Variants of a minibinder against an MpsC domain-containing protein

The target was the Na+-translocating membrane potential-generating system MpsC domain-containing protein from Bacillales.

Target sequence: MDIEQFELELLNLINSFLKSVGGKGPKQTEVRLMGDTIVYILRGILTKREKTLIVNTEGRKMVLDARRSFMELVKERRNTEFEQFLGCKIVESYESWSLDDDSAVAVLLLDRAIFKKI

Starting binder sequence: MKLSEKEIEKLEKKLEKALSKTSLSDHKKEVYEFLIMSMLDNSEDQTAEEVKETLALIFDDLMKKLDKKGQKELKEVQKAMNKAVDAAA

Here is the predicted structure of the unmutated complex.
Amino acid sequence: MDIEQFELELLNLINSFLKSVGGKGPKQTEVRLMGDTIVYILRGILTKREKTLIVNTEGRKMVLDARRSFMELVKERRNTEFEQFLGCKIVESYESWSLDDDSAVAVLLLDRAIFKKI
Amino acid sequence: MKLSEKEIEKLEKKLEKALSKTSLSDHKKEVYEFLIMSMLDNSEDQTAEEVKETLALIFDDLMKKLDKKGQKELKEVQKAMNKAVDAAA
Repeated sequence: MDIEQFELELLNLINSFLKSVGGKGPKQTEVRLMGDTIVYILRGILTKREKTLIVNTEGRKMVLDARRSFMELVKERRNTEFEQFLGCKIVESYESWSLDDDSAVAVLLLDRAIFKKI
Repeated sequence: MKLSEKEIEKLEKKLEKALSKTSLSDHKKEVYEFLIMSMLDNSEDQTAEEVKETLALIFDDLMKKLDKKGQKELKEVQKAMNKAVDAAA
């Protein structure tokens, strides 16, 4: 499997996982594998209920806190499913959400490079 | 699966009542209520089993922060939600 096909299958896995745990998948997903690091960007992530809540500061804080808490609850399941596909371990991950951009970013650090670079 | 708006409102009121009896901060009550109700609102493309599995993760985390009385109150809400999810499947 070449890196482009690997990234496509990883994109499908990301979307499938997010839909299975949260119900709503993103409108757009971009993913890049860069040695031992995965970066993925999700766009169109806010639900209708979240969009109504973020019109003020209190709602924005609640939505961000809820998203953070939810990710912590499902993180181990995400890592387990992704590691089965990746064939290596996720040793660290970072997640962030932009309400104004309706987007999220994740960075996953792996225990090895999957594809060798010159 | 999809719950009716009437059933969602009934379950939300039941959840609010149970949370009101806990010692959780108002902020934590709002966050957990939002997480739980979002699972019921966003279930259209999920199976009943998928919804119940995610609800279980949220309820288990919530119950770790509660005393015996709070746990009993939230278990009754979880049972009602699981029954409604199964009936809607």

All structures and outcomes described here were predicted by computation, and none was measured in an experiment.

The first candidate applied V31->D/D61->E to the starting binder, which served as the reference until outranked. V31 in helix 2 had rested on target A66, and D61 in helix 3 on target L73. The pair was predicted to be strongly deleterious. No reliable binding pose emerged. Burying a charge beside A66 may have been costly, although neither change was tested alone.

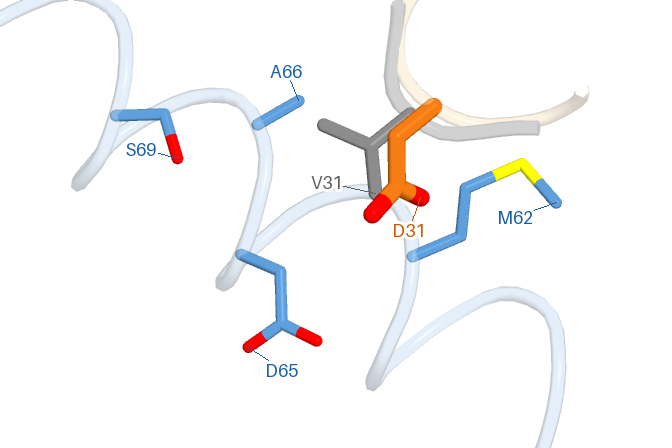
V31->D near target M62, D65, A66 and S69, with the old side chain gray, the new one orange and target residues blue. In every panel, a dashed line is a polar contact in that particular model; some don't hold up in repeat predictions, and the text doesn't count them.

H27->N replaced a helix 2 histidine that lay against target D65 and hydrogen-bonded to it. This candidate ranked lower than the reference. Asparagine only grazed target K61 and D65, and binder V31 lost contact with target A66, suggesting that the larger histidine helped seat this end of the helix.

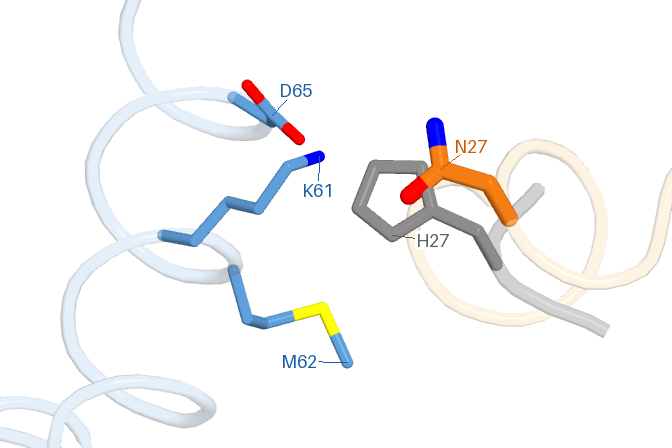
H27->N with target K61, M62 and D65.

In helix 3, E50->D shortened a binder glutamate that had only marginal contact with target S20. The result was a predicted loss. Aspartate brushed the same serine, so the contacts did not explain the difference.

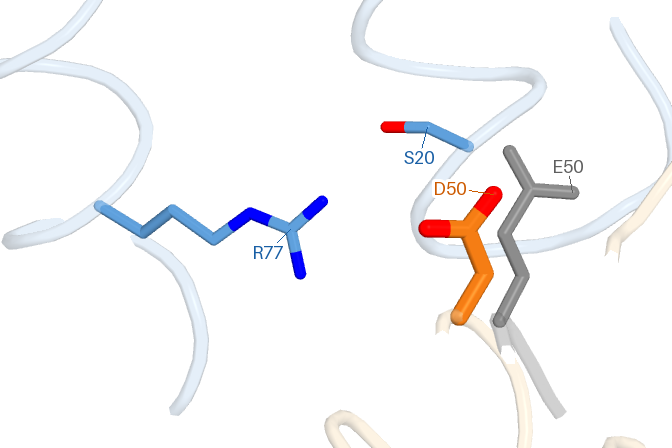
Binder E50->D beside target S20 and R77.

E50->H put an imidazole ring at the same binder position, on the fringe of target S20. It ranked far lower, and the complex could not be modelled with confidence. Both replacements might have disturbed a fit that depended on glutamate's length, charge or preference for helices.

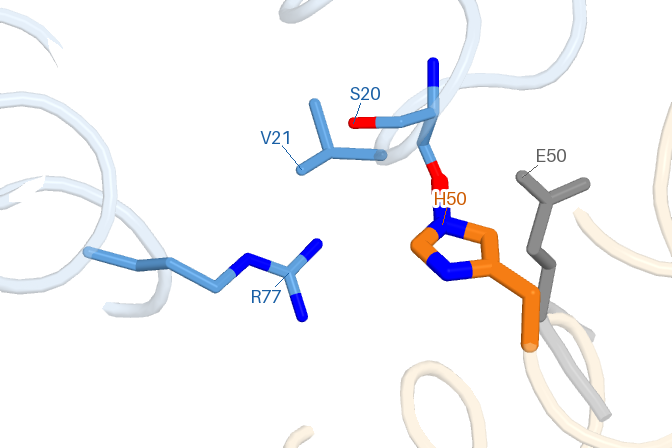
Binder E50->H with target S20, V21 and R77.

D41->N removed the charge from a helix 2 residue that formed a salt bridge with target R49. A large predicted loss followed. Asparagine scarcely reached the arginine, and a new contact between binder M39 and target F70 did not compensate. Because aspartate and asparagine are similar in size, the negative charge was probably what mattered.

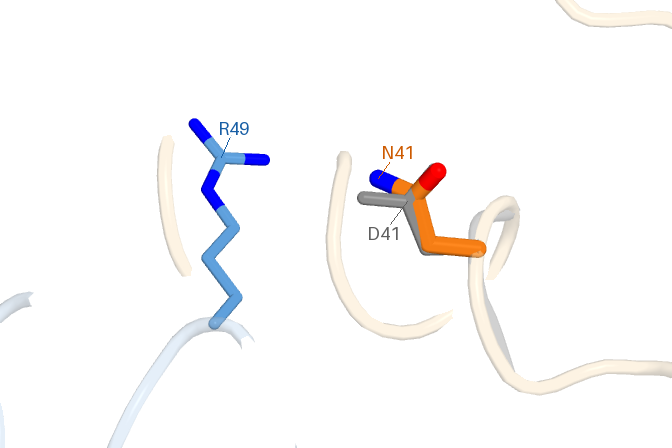
D41->N opposite target R49.

Q46->F altered the loop between helices 2 and 3, where glutamine had hydrogen-bonded to the backbone of target S20 and leaned on G23. The change was predicted to be highly deleterious. The binder had no dependable placement, perhaps because a bulky, nonpolar ring suited this stretch of polar backbone poorly.

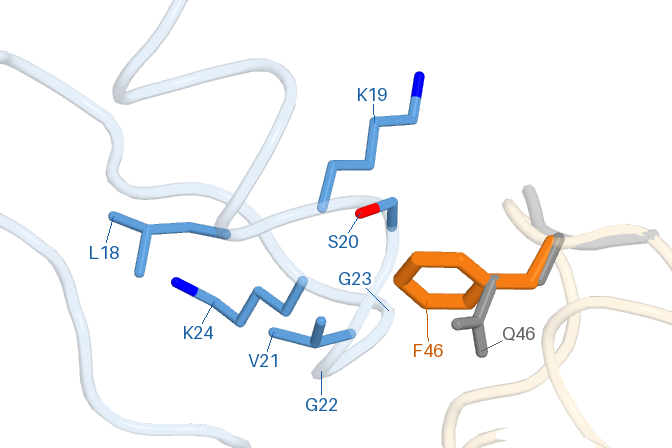
Q46->F, laid onto the reference pose, with target L18 through K24.

The next candidate combined M39->L/L57->R. M39 in helix 2 had lain against target G22, while L57 in helix 3 lightly touched target L73 and V74. It ranked far below the reference and yielded no trustworthy pose. A charged arginine beside those hydrophobic residues was one plausible cause, but its effect could not be separated from that of M39->L.

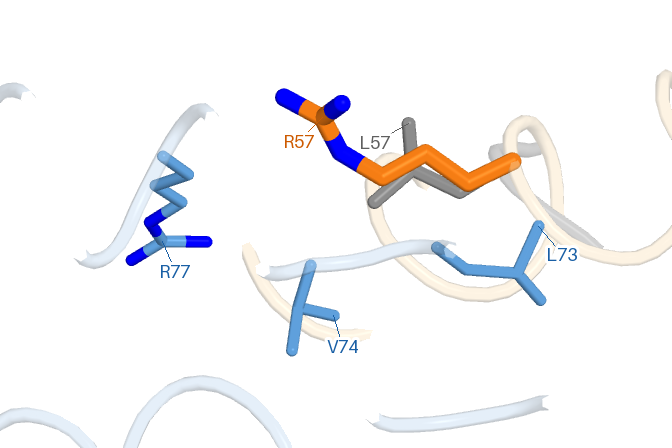
L57->R near target L73, V74 and R77.

L57->V kept the same helix 3 position hydrophobic, shortening the leucine that skimmed target L73 and V74. This was predicted to be deleterious, even though valine made firmer contact with L73. The contacts offered no explanation; valine's lower helix propensity may have contributed.

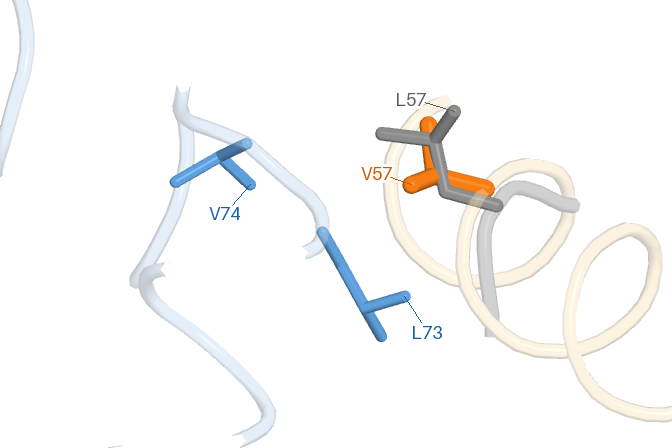
L57->V with target L73 and V74.

In the binder loop, D45->G removed a side chain that had rested against target K19. The predicted loss was large. No convincing bound arrangement remained. Glycine may have loosened the loop while also removing a favorable charge near the lysine.

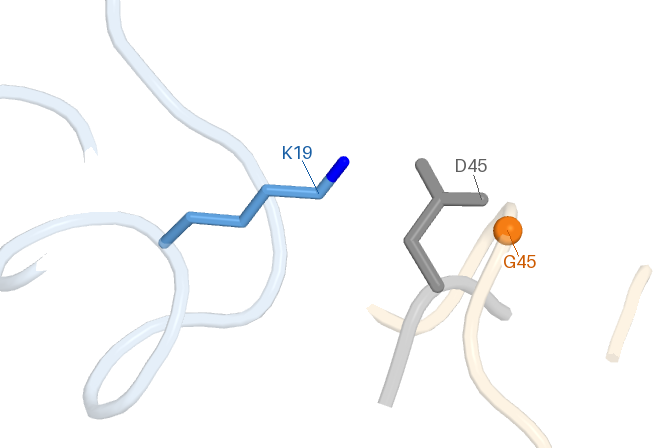
D45->G beside target K19.

Q46->T exchanged the loop glutamine, which contacted the target's S20 backbone and G23, for a shorter polar residue. The candidate ranked much lower. Threonine hydrogen-bonded to the backbone of target K19 and touched S20, and binder N42 reached target T47. However, binder H27 and D45 lost their packing against target D65 and K19, respectively, and binder T54 lost its hydrogen bond to the target V21 backbone. Together with the phenylalanine result, this suggested that the site needed both glutamine's reach and its polarity.

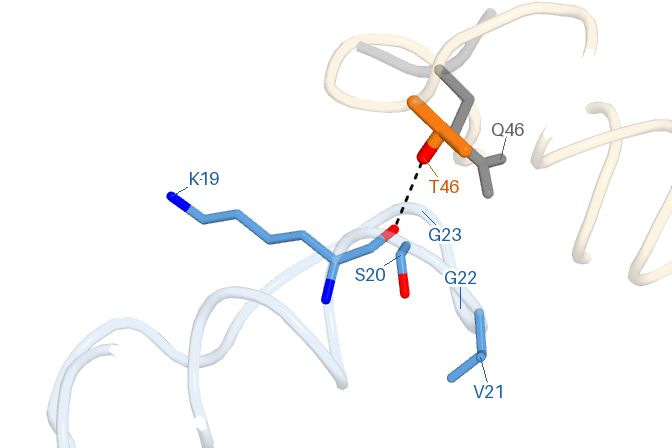
Q46->T with target K19 through G23.

S38->Q lengthened a helix 2 residue that had no persistent contact with the target. The change was predicted to be beneficial, and this candidate became the reference. Glutamine lay against target T47 and hydrogen-bonded to it, while binder V31 gained contact with target M62. The longer side chain apparently bridged a gap that serine could not span.

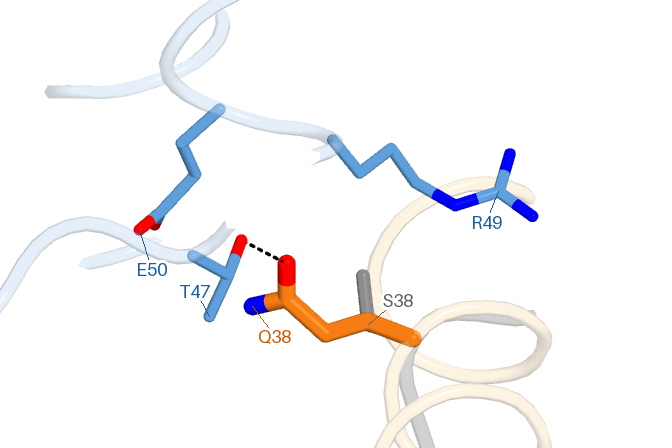
S38->Q with target T47, R49 and E50.

F34->Q/E53->M was then made on the Q38 background. F34 in helix 2 had sat among target R49, E50, L53, M62 and A66, and E53 in helix 3 had formed a salt bridge with target R77. The pair ranked lower. Q34 retained only target R49, M62 and A66, and M53 touched R77 without pairing with its charge. Binder Q38 gained a hydrogen bond to target E50 and binder N42 met target T47, but binder V31 parted from target M62. Reduced hydrophobic packing, the missing salt bridge or both could have accounted for the loss.

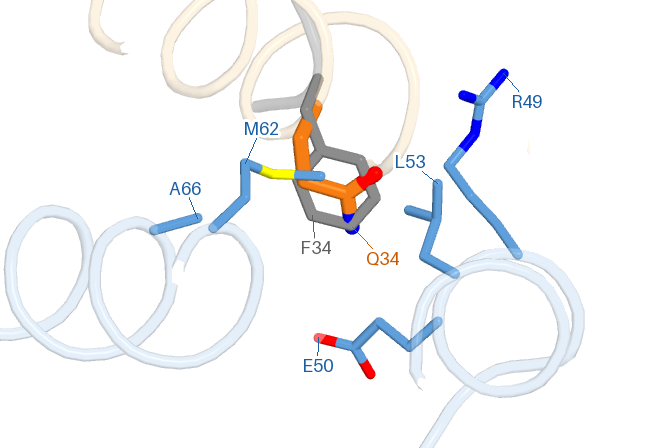
F34->Q among target R49, E50, L53, M62 and A66.

M39->R replaced a helix 2 methionine that, in this reference, made only glancing contact with target V21, G22 and F70. It produced a predicted gain and was carried forward with Q38. Arginine hydrogen-bonded to the backbone of target S20 and V21 and lay along V21 and G22. Binder N42 gained contact with target G23, while binder Q46 gave up its hydrogen bond to S20. Arginine's long, positively charged side chain probably suited the backbone carbonyls exposed at the end of this target helix.

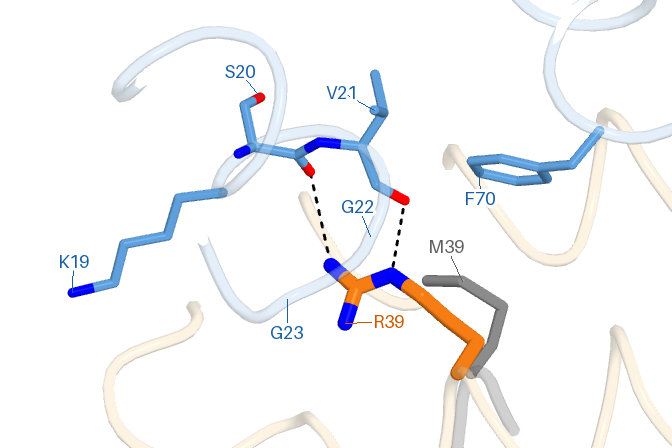
M39->R near target K19 through G23 and F70.

L35->K/D45->A changed a helix 2 leucine nestled against target A66 and F70, along with the loop aspartate, by now only loosely touching target K19. The combination was predicted to be severely deleterious, and no credible pose was obtained. Lysine may have been poorly tolerated on the hydrophobic patch, but the earlier D45->G result suggested that losing the aspartate could also have been responsible.

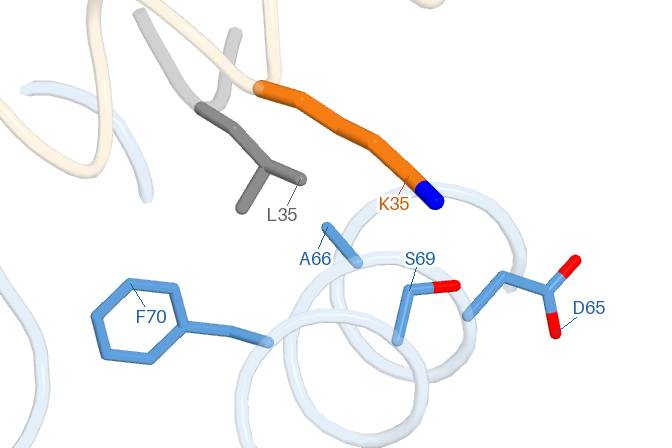
L35->K, laid onto the reference pose, with target D65, A66, S69 and F70.

Both changes in E30->G/F34->L fell in helix 2. E30 had brushed target M62, and F34 had contacted target R49, E50, L53, M62 and A66. The candidate ranked higher and became the reference. G30 remained at the edge of M62, L34 exchanged M62 for target V63 while keeping its other partners, and binder H27 gained contact with target K61. Leucine may have fitted the pocket better than phenylalanine while preserving the hydrophobicity that glutamine lacked, although the gain could not be assigned to either change alone.

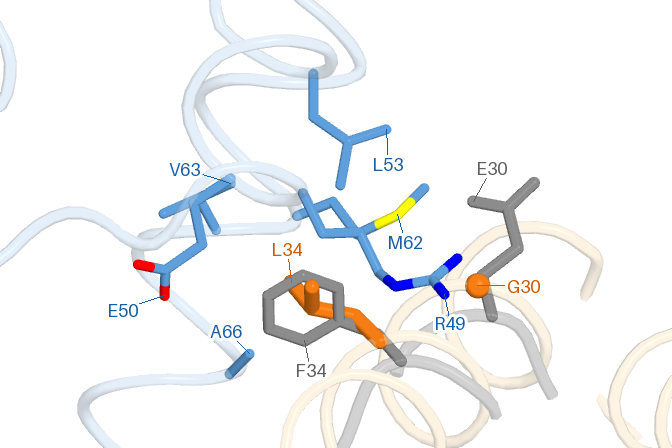
E30->G/F34->L with target R49, E50, L53, M62, V63 and A66.

M37->V shortened a helix 2 methionine that lay against target R49. It was predicted to be neutral and was not retained. Valine kept that contact, and binder Q46 gained a hydrogen bond to the backbone of target K19. Either nonpolar side chain appeared adequate beside the arginine.

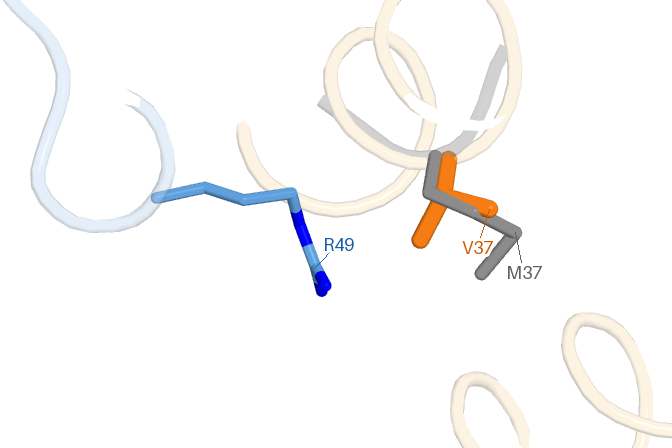
M37->V beside target R49.

The best design overall carried E30->G/F34->L/S38->Q/M39->R. It ranked far higher than the start, and its interface was predicted with confidence.

Final binder sequence: MKLSEKEIEKLEKKLEKALSKTSLSDHKKGVYELLIMQRLDNSEDQTAEEVKETLALIFDDLMKKLDKKGQKELKEVQKAMNKAVDAAA

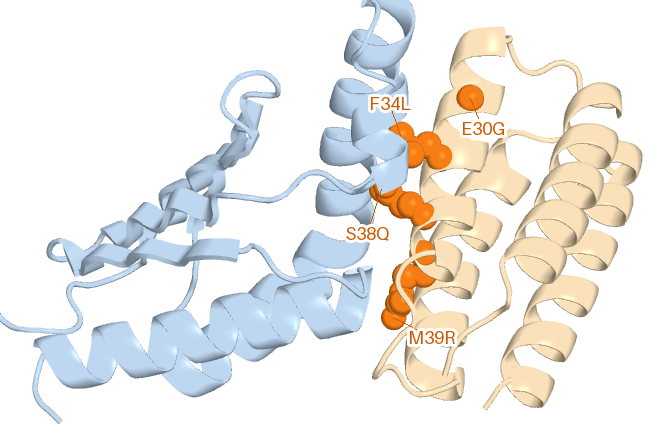
The whole final complex, with the target pale blue, the binder pale orange and side chains that differ from the start as orange spheres.

Overall, the predictions favored a hydrophobic center on binder helix 2, with V31, L34 and L35 covering target L53, M62, V63, A66 and F70. Around it, they favored polar binder residues of suitable reach and charge: histidine at 27 for target D65, glutamine at 38 for target T47, arginine at 39 for the target S20 and V21 backbone, and aspartate at 41, which joined binder E12 in pairing with target R49. Helix 3 completed the modelled interface, with E53 pairing with target R77, T54 contacting target V21 and F70, and D61 resting on target L73.

The predictions also favored keeping binder D45, Q46, E50 and L57 despite their modest contacts, and disfavored neutralizing D41 or shortening H27. Charges at binder positions 31, 35 and 57 appeared best avoided, although each was examined only alongside a second change.